Biochemist: The starting design is an antibody Fv against a bacterial MbtH family protein.

Target: MSTEAQYQVVVNDEEQHALWPAGTPVPAGWRAEGFSGGEEECTAHVDQVWPDIRPLSLRRRLSC

Starting Fv: VH: EVQLVQSGAEVKKPGSSVKVSCKASGGFLSDYAISWVRQAPGQGLEWMGGILLFYGLLNYAQKFQGRVTITADESTSTAYMELSSLRSEDTAVYYCAREDIIEFDDLSWGQGTLVTVSS VL: NFMLTQPHSVSESPGKTVTISCTRSSGISNKNFFYWYQQRPGSAPTTVIYRGSNRPSGVPDRFSGSIDSSSNSASLTISGLKTEDEADYYCQSFSLLTNSSVFGGGTKLTVL

Computed backbone of the complex, before any changes:
């Protein structure tokens, strides 16, 4: 009887990722990444595509 | 060394609001998250919500959605939590906590602020 | 949302080792962070473990933390128990992906 929540993956210009409710307007500063599914599927996807959680701008400052 | 210093105890009537402040005496880094946690008498810790400053995101526990507002002023190194429509079950000690969500090496708690809601 | 389950109480003798478990109701990933806090009566909590296994400066190395992803759990282990270790212990997990955090119900450690 339970319905699993559906999510879309969202991403910002710092390459940070989050799970956002499917079909809900994406927050300002974020964009749809293109992957959707249940929480577990989206989490597994993000784990593959976003291994370093540091913001992109910080990663660039530290790489020199 | 960073210390989080919170505003003093408050006594409030049901239906009113309270705003608790939390100042970092050594300064805030823009890469920190500020969380608010409460503890009712004889009970455990309960996360209320927090600001993920670097992410530009603010989130609240579902239980408090619509009643809690969390803000931060980086220029004064002060975070705020405002809880509205107070009820007697909101009587608790309110803590701020700083979480470094980038390096995770600076985890500090404020001293707590007792808020008592009674008529 | 997810829940964290801790034992309500544990007890052990001075000098012995205790392990406090914290089981997360949904799966663990590298975007789920675990923390352990010690709280003595009348005091604010203090952090004893961050990111599952790391100790803040000043926390004795007899405090250790671990993560077991296959069982969706975190553990706090305290070896060489001292009477001053008697306190409440809370685990917390923060989910970066849903921007949410939950505390466990707390564990009262009694040192007999």
């Amino acid at each position: 009887m339970s319905t699993e929540a559906q999510y879309q993956v969202v991403v910002n210009d710092e390459e940070q990722h989050a799970l956002w409710p499917a079909g809900t307007p994406v927050p300002a500063g974020w964009r749809a990444e293109g992957f959707s599914g249940g929480e577990e599927e989206c989490t597994a996807h993000v784990d593959q595509v976003w291994p370093d959680i540091r913001p992109l701008s910080l990663r660039r400052r530290l790489s020199c | 060394e960073v210390q989080l210093v919170q505003s003093g105890a408050e006594v409030k009537k049901p239906g009113s609001s309270v705003k608790v402040s939390c100042k970092a005496s050594g300064g805030f880094l823009s890469d920190y998250a500020i969380s608010w946690v409460r503890q009712a008498p004889g009970q455990g810790l309960e996360w209320m919500g927090g600001i993920l400053l670097f992410y530009g995101l603010l989130n609240y526990a579902q239980k408090f959605q619509g009643r809690v507002t969390i803000t931060a002023d980086e220029s004064t190194s002060t975070a705020y939590m405002e809880l509205s429509s107070l009820r007697s079950e909101d009587t608790a000690v309110y803590y701020c906590a700083r979480e470094d969500i980038i390096e995770f090496d600076d985890l500090s708690w404020g001293q707590g602020t007792l808020v008592t809601v009674s008529s | 949302n997810f829940m964290l389950t801790q034992p309500h109480s544990v007890s052990e003798s001075p000098g012995k080792t205790v392990t406090i478990s914290c089981t997360r109701s949904s799966g663990i990933s590298n975007k789920n962070f675990f923390y352990w806090y010690q709280q003595r009566p009348g005091s604010a909590p203090t952090t004893v473990i961050y990111r599952g296994s790391n100790r803040p400066s000043g926390v004795p190395d007899r405090f250790s933390g671990s993560i077991d992803s296959s069982s969706n759990s975190a553990s706090l282990t305290i070896s060489g128990l001292k009477t001053e270790d008697e306190a409440d212990y809370y685990c917390q997990s923060f989910s970066l992906l849903t921007n949410s955090s939950v505390f466990g119900g707390g564990t009262k450690l009694t040192v007999l």

How does it sit?

Structural biologist: All structures and binding effects here are predictions, not measurements. Numbering runs sequentially along each chain; binder residues carry VH or VL, and the rest are the target's.

VL Leu97, in CDR-L3, lies against Leu19, Thr43, Val46 and Trp50, its backbone hydrogen-bonded to that of Leu19. VL Lys31 forms a salt bridge with Asp47, hydrogen-bonds to the Trp50 backbone and, like VL Leu96, rests on Trp50 and Ile53. VL Phe33 and VH Phe104 also cover Ile53. VH Phe54 and VH Ile102 meet Pro55, VH Leu57 meets Trp30, and VH Tyr55 spans Gln16, Trp30 and Trp50.

Biochemist: With that as the parent, what does VH D31S/F104K with VL S29F do?

Structural biologist: Predicted affinity falls, and the mutant has no reliable pose. Lysine puts a charge where VH Phe104 covered nonpolar Ile53, while VL position 29 gains bulk near Thr43 and Asp47. Either could hurt.

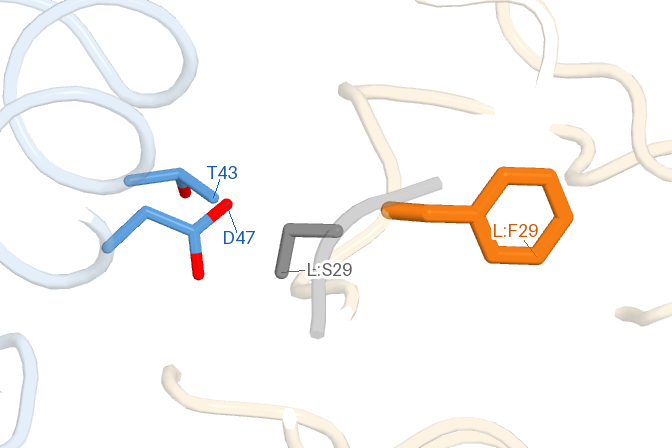
VL S29F near Thr43 and Asp47, with the old side chain gray, the new one orange and target residues blue. Throughout, dashed lines are the polar contacts of just the one model drawn; the text follows the consensus of the predictions, so the two can differ.

Biochemist: And VH F28T/L52F with VL T98L?

Structural biologist: It comes out ahead in the prediction and becomes the parent. VL Thr98 only grazed Glu39, whereas leucine settles against Tyr7, Leu19 and Glu39. Neither VH position makes steady contact before or after, so the wider hydrophobic cover is the likeliest explanation, even though VH Tyr55 loses Trp50.

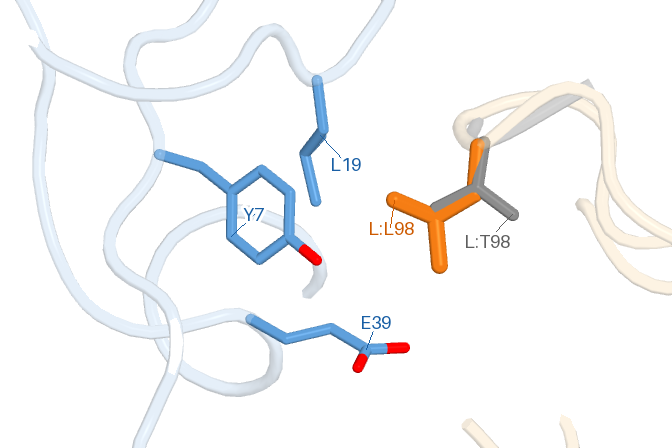
VL T98L with Tyr7, Leu19 and Glu39.

Biochemist: What about VH F54N/E103Y with VL L97A?

Structural biologist: Predicted affinity falls steeply, with no dependable placement. Alanine is probably too short to fill VL Leu97's space between Leu19 and Trp50, and the VH Phe54 ring is gone from Gln16 and Pro55.

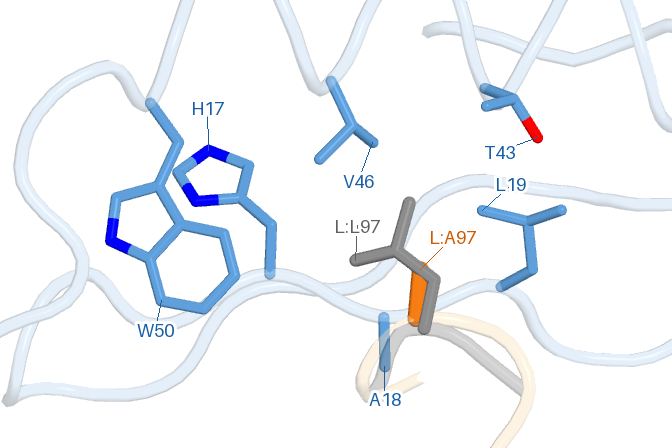
VL L97A with Leu19, Thr43, Val46 and Trp50.

Biochemist: How does VH D31N/I102V with VL N30K fare?

Structural biologist: It comes out far behind in the prediction and sits differently. VL Lys30 makes a salt bridge to Asp47, which asparagine only brushed. VH Val102 meets Leu62 instead of skimming Pro55 and Leu58, and VH Asn31 just reaches Leu58. A new salt bridge need not mean a better interface.

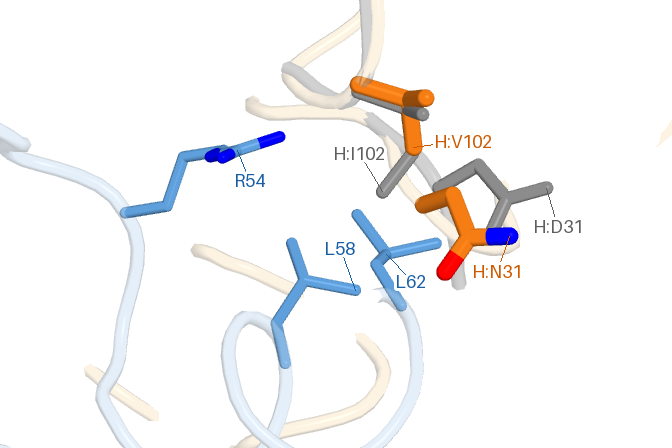
VH D31N/I102V with Arg54, Leu58 and Leu62, the parent overlaid on the mutant's pose.

Biochemist: And VH E103Q with VL L96D/L97Q?

Structural biologist: Computed affinity falls sharply, and no clear pose emerges. Both leucines covered Trp50; burying a carboxylate and an amide there would probably cost them their water without compensation.

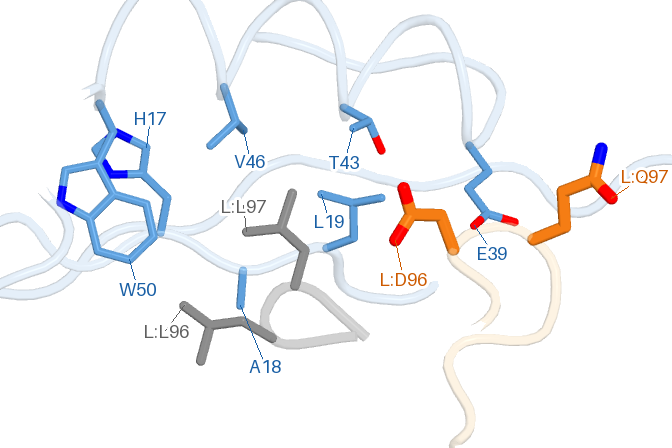
VL L96D/L97Q on the parent's pose, with Leu19, Val46 and Trp50.

Biochemist: What happens with VH G56F/F104Y and VL K31Y?

Structural biologist: The prediction puts it far behind, its placement uncertain. Tyrosine cannot reproduce VL Lys31's salt bridge to Asp47, though added bulk at VH position 56 or a hydroxyl near Ile53 may also matter.

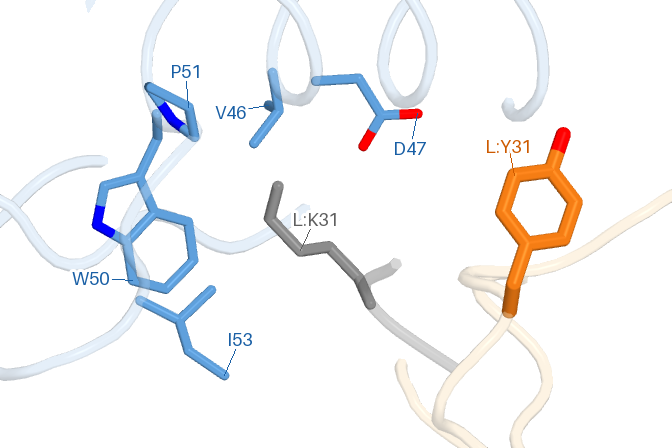
VL K31Y on the parent's pose, with Asp47, Trp50 and Ile53.

Biochemist: And VH D31N/F104V with VL L98T?

Structural biologist: There is a large fall in predicted affinity, and no settled pose. Restoring threonine removes the leucine that lay on Tyr7, Leu19 and Glu39, while shrinking VH Phe104 beside Ile53 may add to the loss.

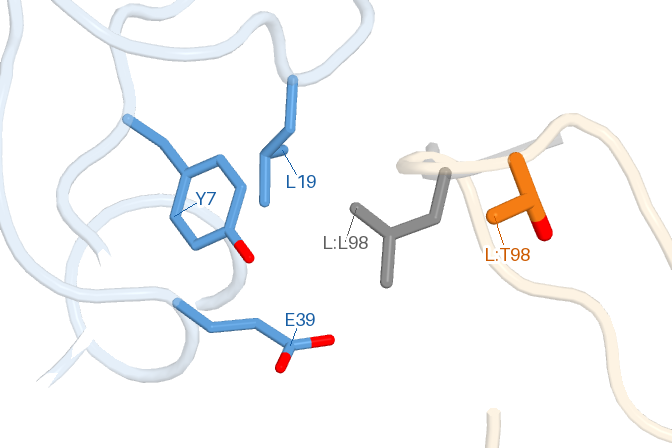
VL L98T with Tyr7, Leu19 and Glu39.

Biochemist: What of VH I102V with VL N30K, leaving VH Asp31 alone?

Structural biologist: That also comes out far behind in the prediction, so the loss doesn't require VH D31N. The old residues only skimmed Pro55, Leu58 and Asp47, and without a trustworthy pose the contacts don't explain it.

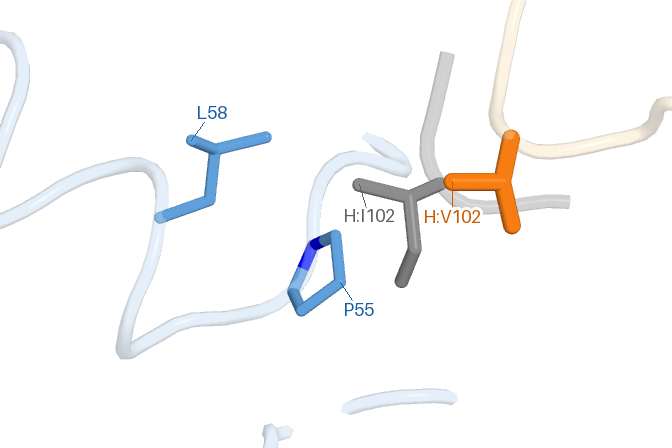
VH I102V on the parent's pose, with Pro55 and Leu58.

Biochemist: How about VH Y55H with VL N30Y/L97E?

Structural biologist: Modelled affinity falls a long way, leaving the pose unresolved. Glutamate brings charge into VL Leu97's largely nonpolar site, a likely penalty, and histidine may cover Gln16 and Trp30 less well than VH Tyr55.

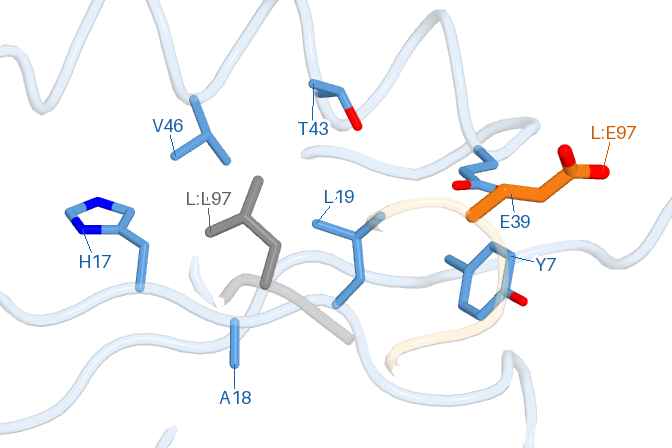
VL L97E on the parent's pose, with Leu19, Thr43 and Val46.

Biochemist: And VH I102W with VL K31E?

Structural biologist: It lands far behind in the prediction, with no convincing fit. Reversing VL Lys31's charge probably turns attraction to Asp47 into repulsion, and tryptophan may crowd Pro55 and Leu58.

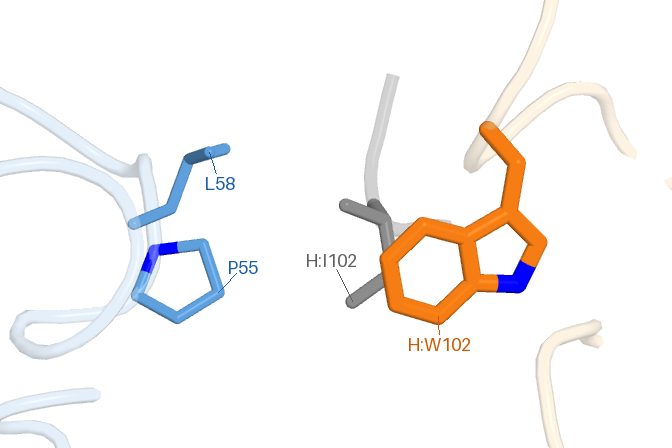
VH I102W on the parent's pose, with Pro55 and Leu58.

Biochemist: What does VH L57F/F104L with VL L97V give?

Structural biologist: Predicted affinity falls, and the pose changes. VL Val97 touches Tyr7 and Leu19 but lacks leucine's backbone hydrogen bond and its reach to Thr43, Val46 and Trp50, perhaps because it is shorter and branches earlier. VH Phe57 keeps Trp30 but trades Trp20 and Pro27 for Gln16, and VH Leu104 leaves Ile53.

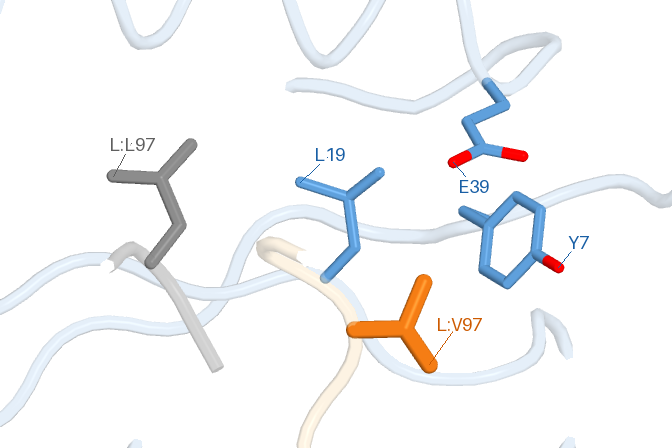
VL L97V with Tyr7, Leu19 and Glu39, the parent overlaid on the mutant's pose.

Biochemist: And VH Y55R/I102V/L107V?

Structural biologist: Predicted affinity rises, making this the parent. VH Arg55 keeps tyrosine's packing and backbone hydrogen bond with Trp30, and exchanges the Gln16 contact for a hydrogen bond to the His17 backbone. A long, flexible donor plausibly suits that spot. VH Val102 grazes Leu58, and VH position 107 still makes no steady contact. Elsewhere, VH Phe54 gains Glu14 and VL Leu98 loses Glu39. Since VH I102V is tolerated here, VL N30K looks the likelier cause of their earlier joint losses.

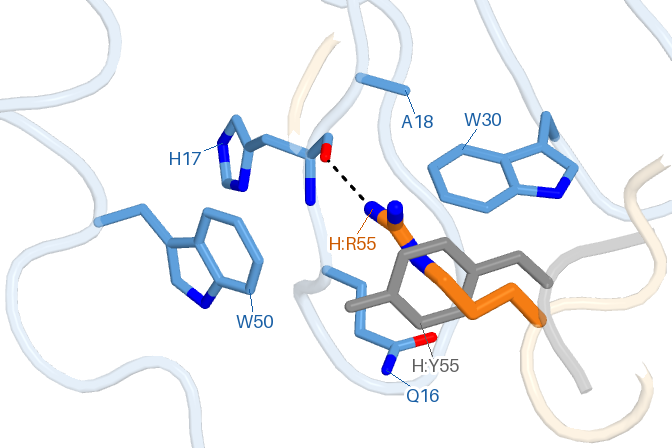
VH Y55R with Gln16, His17 and Trp30.

Biochemist: What about VH I101L/E103L?

Structural biologist: This mutant comes out ahead in the prediction and is carried forward. Neither position had steady contact; now VH Leu101 brushes Gln16 and VH Leu103 brushes Leu58. Removing a charge near a nonpolar residue may help, but such light contacts explain little.

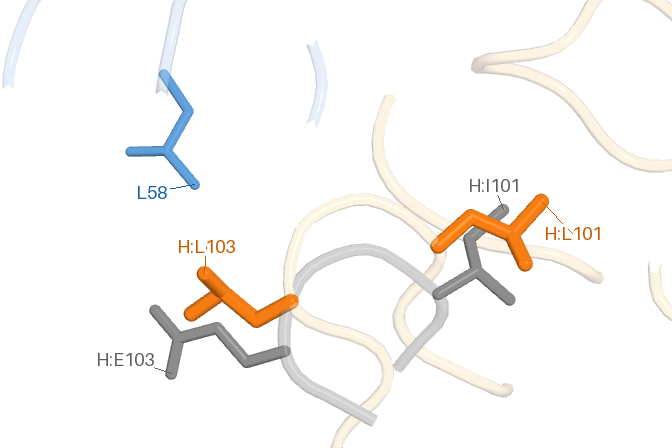
VH I101L/E103L with Leu58.

Biochemist: And VH F52L/R55Y with VL L98I?

Structural biologist: Computed affinity falls heavily, and the pose shifts. The restored VH Tyr55 holds neither His17 nor Trp30, while VL Ile98 loses Tyr7 and hardly reaches Leu19, suggesting that branching matters there. VH position 52 still has no steady contact.

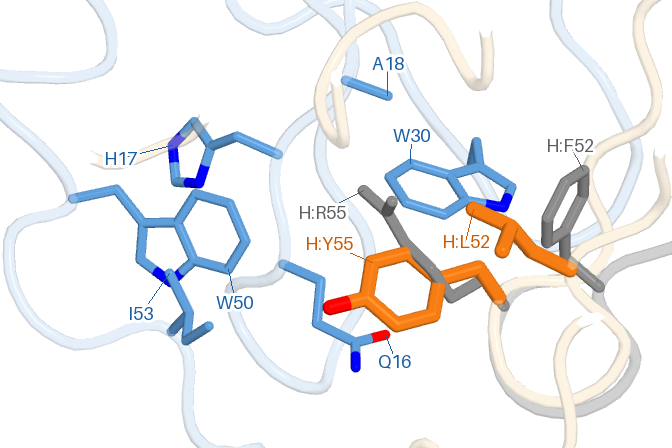
VH F52L/R55Y with Gln16, His17, Trp30 and Trp50.

Biochemist: How does VL F33Y/L97F/L98I do?

Structural biologist: It comes out far behind in the prediction and cannot be placed reliably. A rigid ring may not fit VL Leu97's site, though the other replacements also alter residues lying on Ile53, Tyr7 and Leu19.

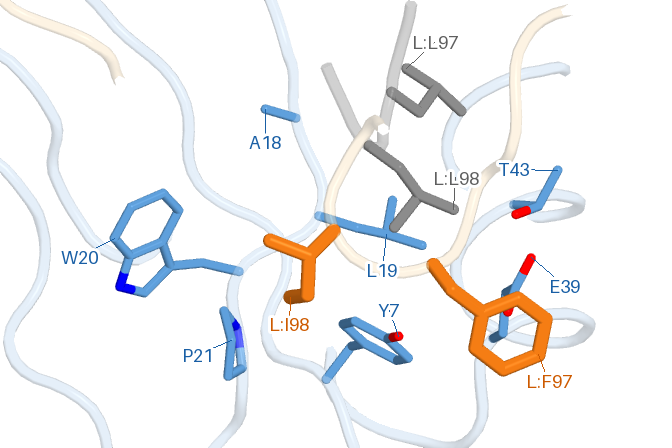
VL L97F/L98I on the parent's pose, with Tyr7, Leu19 and Thr43.

Biochemist: And VH V102M with VL L97W?

Structural biologist: Predicted affinity falls greatly, with the pose in doubt. Tryptophan is probably too large for the space between Leu19 and Trp50, and methionine may disturb VH Val102's fit against Pro55.

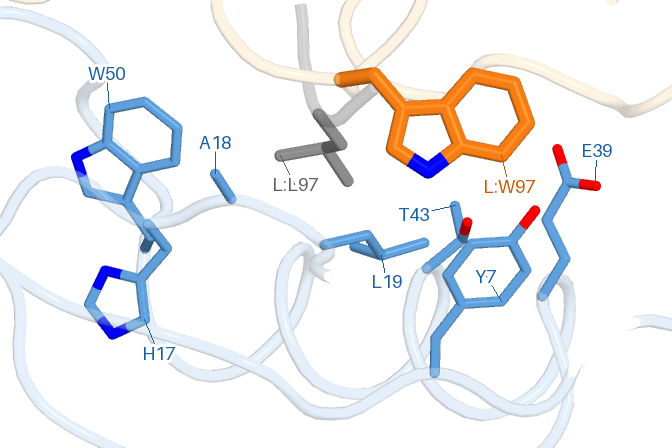
VL L97W with Leu19, Thr43 and Trp50.

Biochemist: What about VH R55W with VL K31H/L97N?

Structural biologist: The prediction leaves it far behind, without a credible pose. The replacements threaten VH Arg55's bond to His17, VL Lys31's salt bridge and VL Leu97's nonpolar packing together, so none can be singled out.

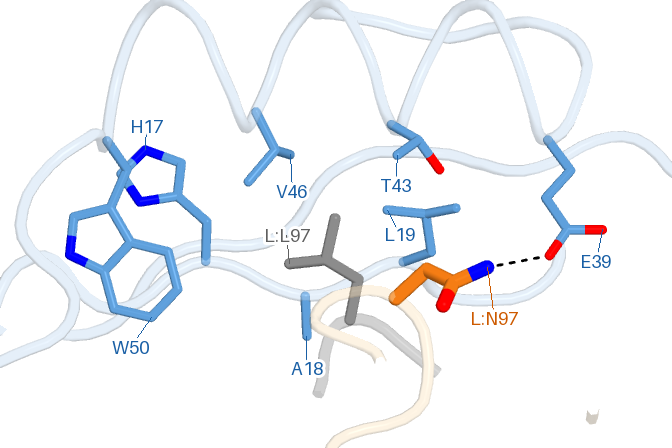
VL L97N with Leu19, Thr43, Val46 and Trp50.

Biochemist: Where does that leave the design?

Structural biologist: The best carries VH F28T/L52F/Y55R/I101L/I102V/E103L/L107V and VL T98L. It comes out far ahead of the start in the prediction, with a confidently modelled interface.

Final Fv: VH: EVQLVQSGAEVKKPGSSVKVSCKASGGTLSDYAISWVRQAPGQGLEWMGGIFLFRGLLNYAQKFQGRVTITADESTSTAYMELSSLRSEDTAVYYCAREDLVLFDDVSWGQGTLVTVSS VL: NFMLTQPHSVSESPGKTVTISCTRSSGISNKNFFYWYQQRPGSAPTTVIYRGSNRPSGVPDRFSGSIDSSSNSASLTISGLKTEDEADYYCQSFSLLLNSSVFGGGTKLTVL

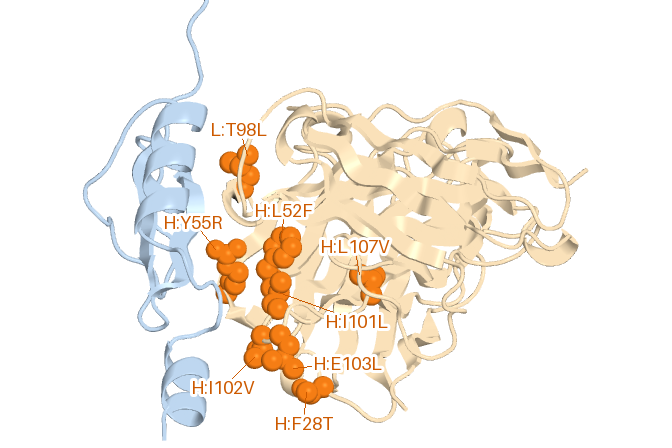
The final complex, target pale blue and binder pale orange, with side chains that differ from the start as orange spheres.

Biochemist: So what does this target want from a binder?

Structural biologist: The predictions favor leucines at VL positions 96, 97 and 98, covering the nonpolar surface of Tyr7, Leu19, Val46, Trp50 and Ile53. They favor VL Lys31 paired with Asp47, which small, polar VL Ser29 and VL Asn30 also hydrogen-bond in the final model. VH Arg55 supplies a donor for the His17 backbone and joins VH Leu57 on Trp30. Aromatic VL Phe33 and VH Phe104 cover Ile53, while VH Phe54 and VH Val102 give Pro55 nonpolar partners.

Replacements always come in groups here, so individual lessons are inferences. Still, the predictions argue against losing the positive charge at VL position 31, adding one at VL position 30, or making VL Leu97 smaller, aromatic, polar or charged.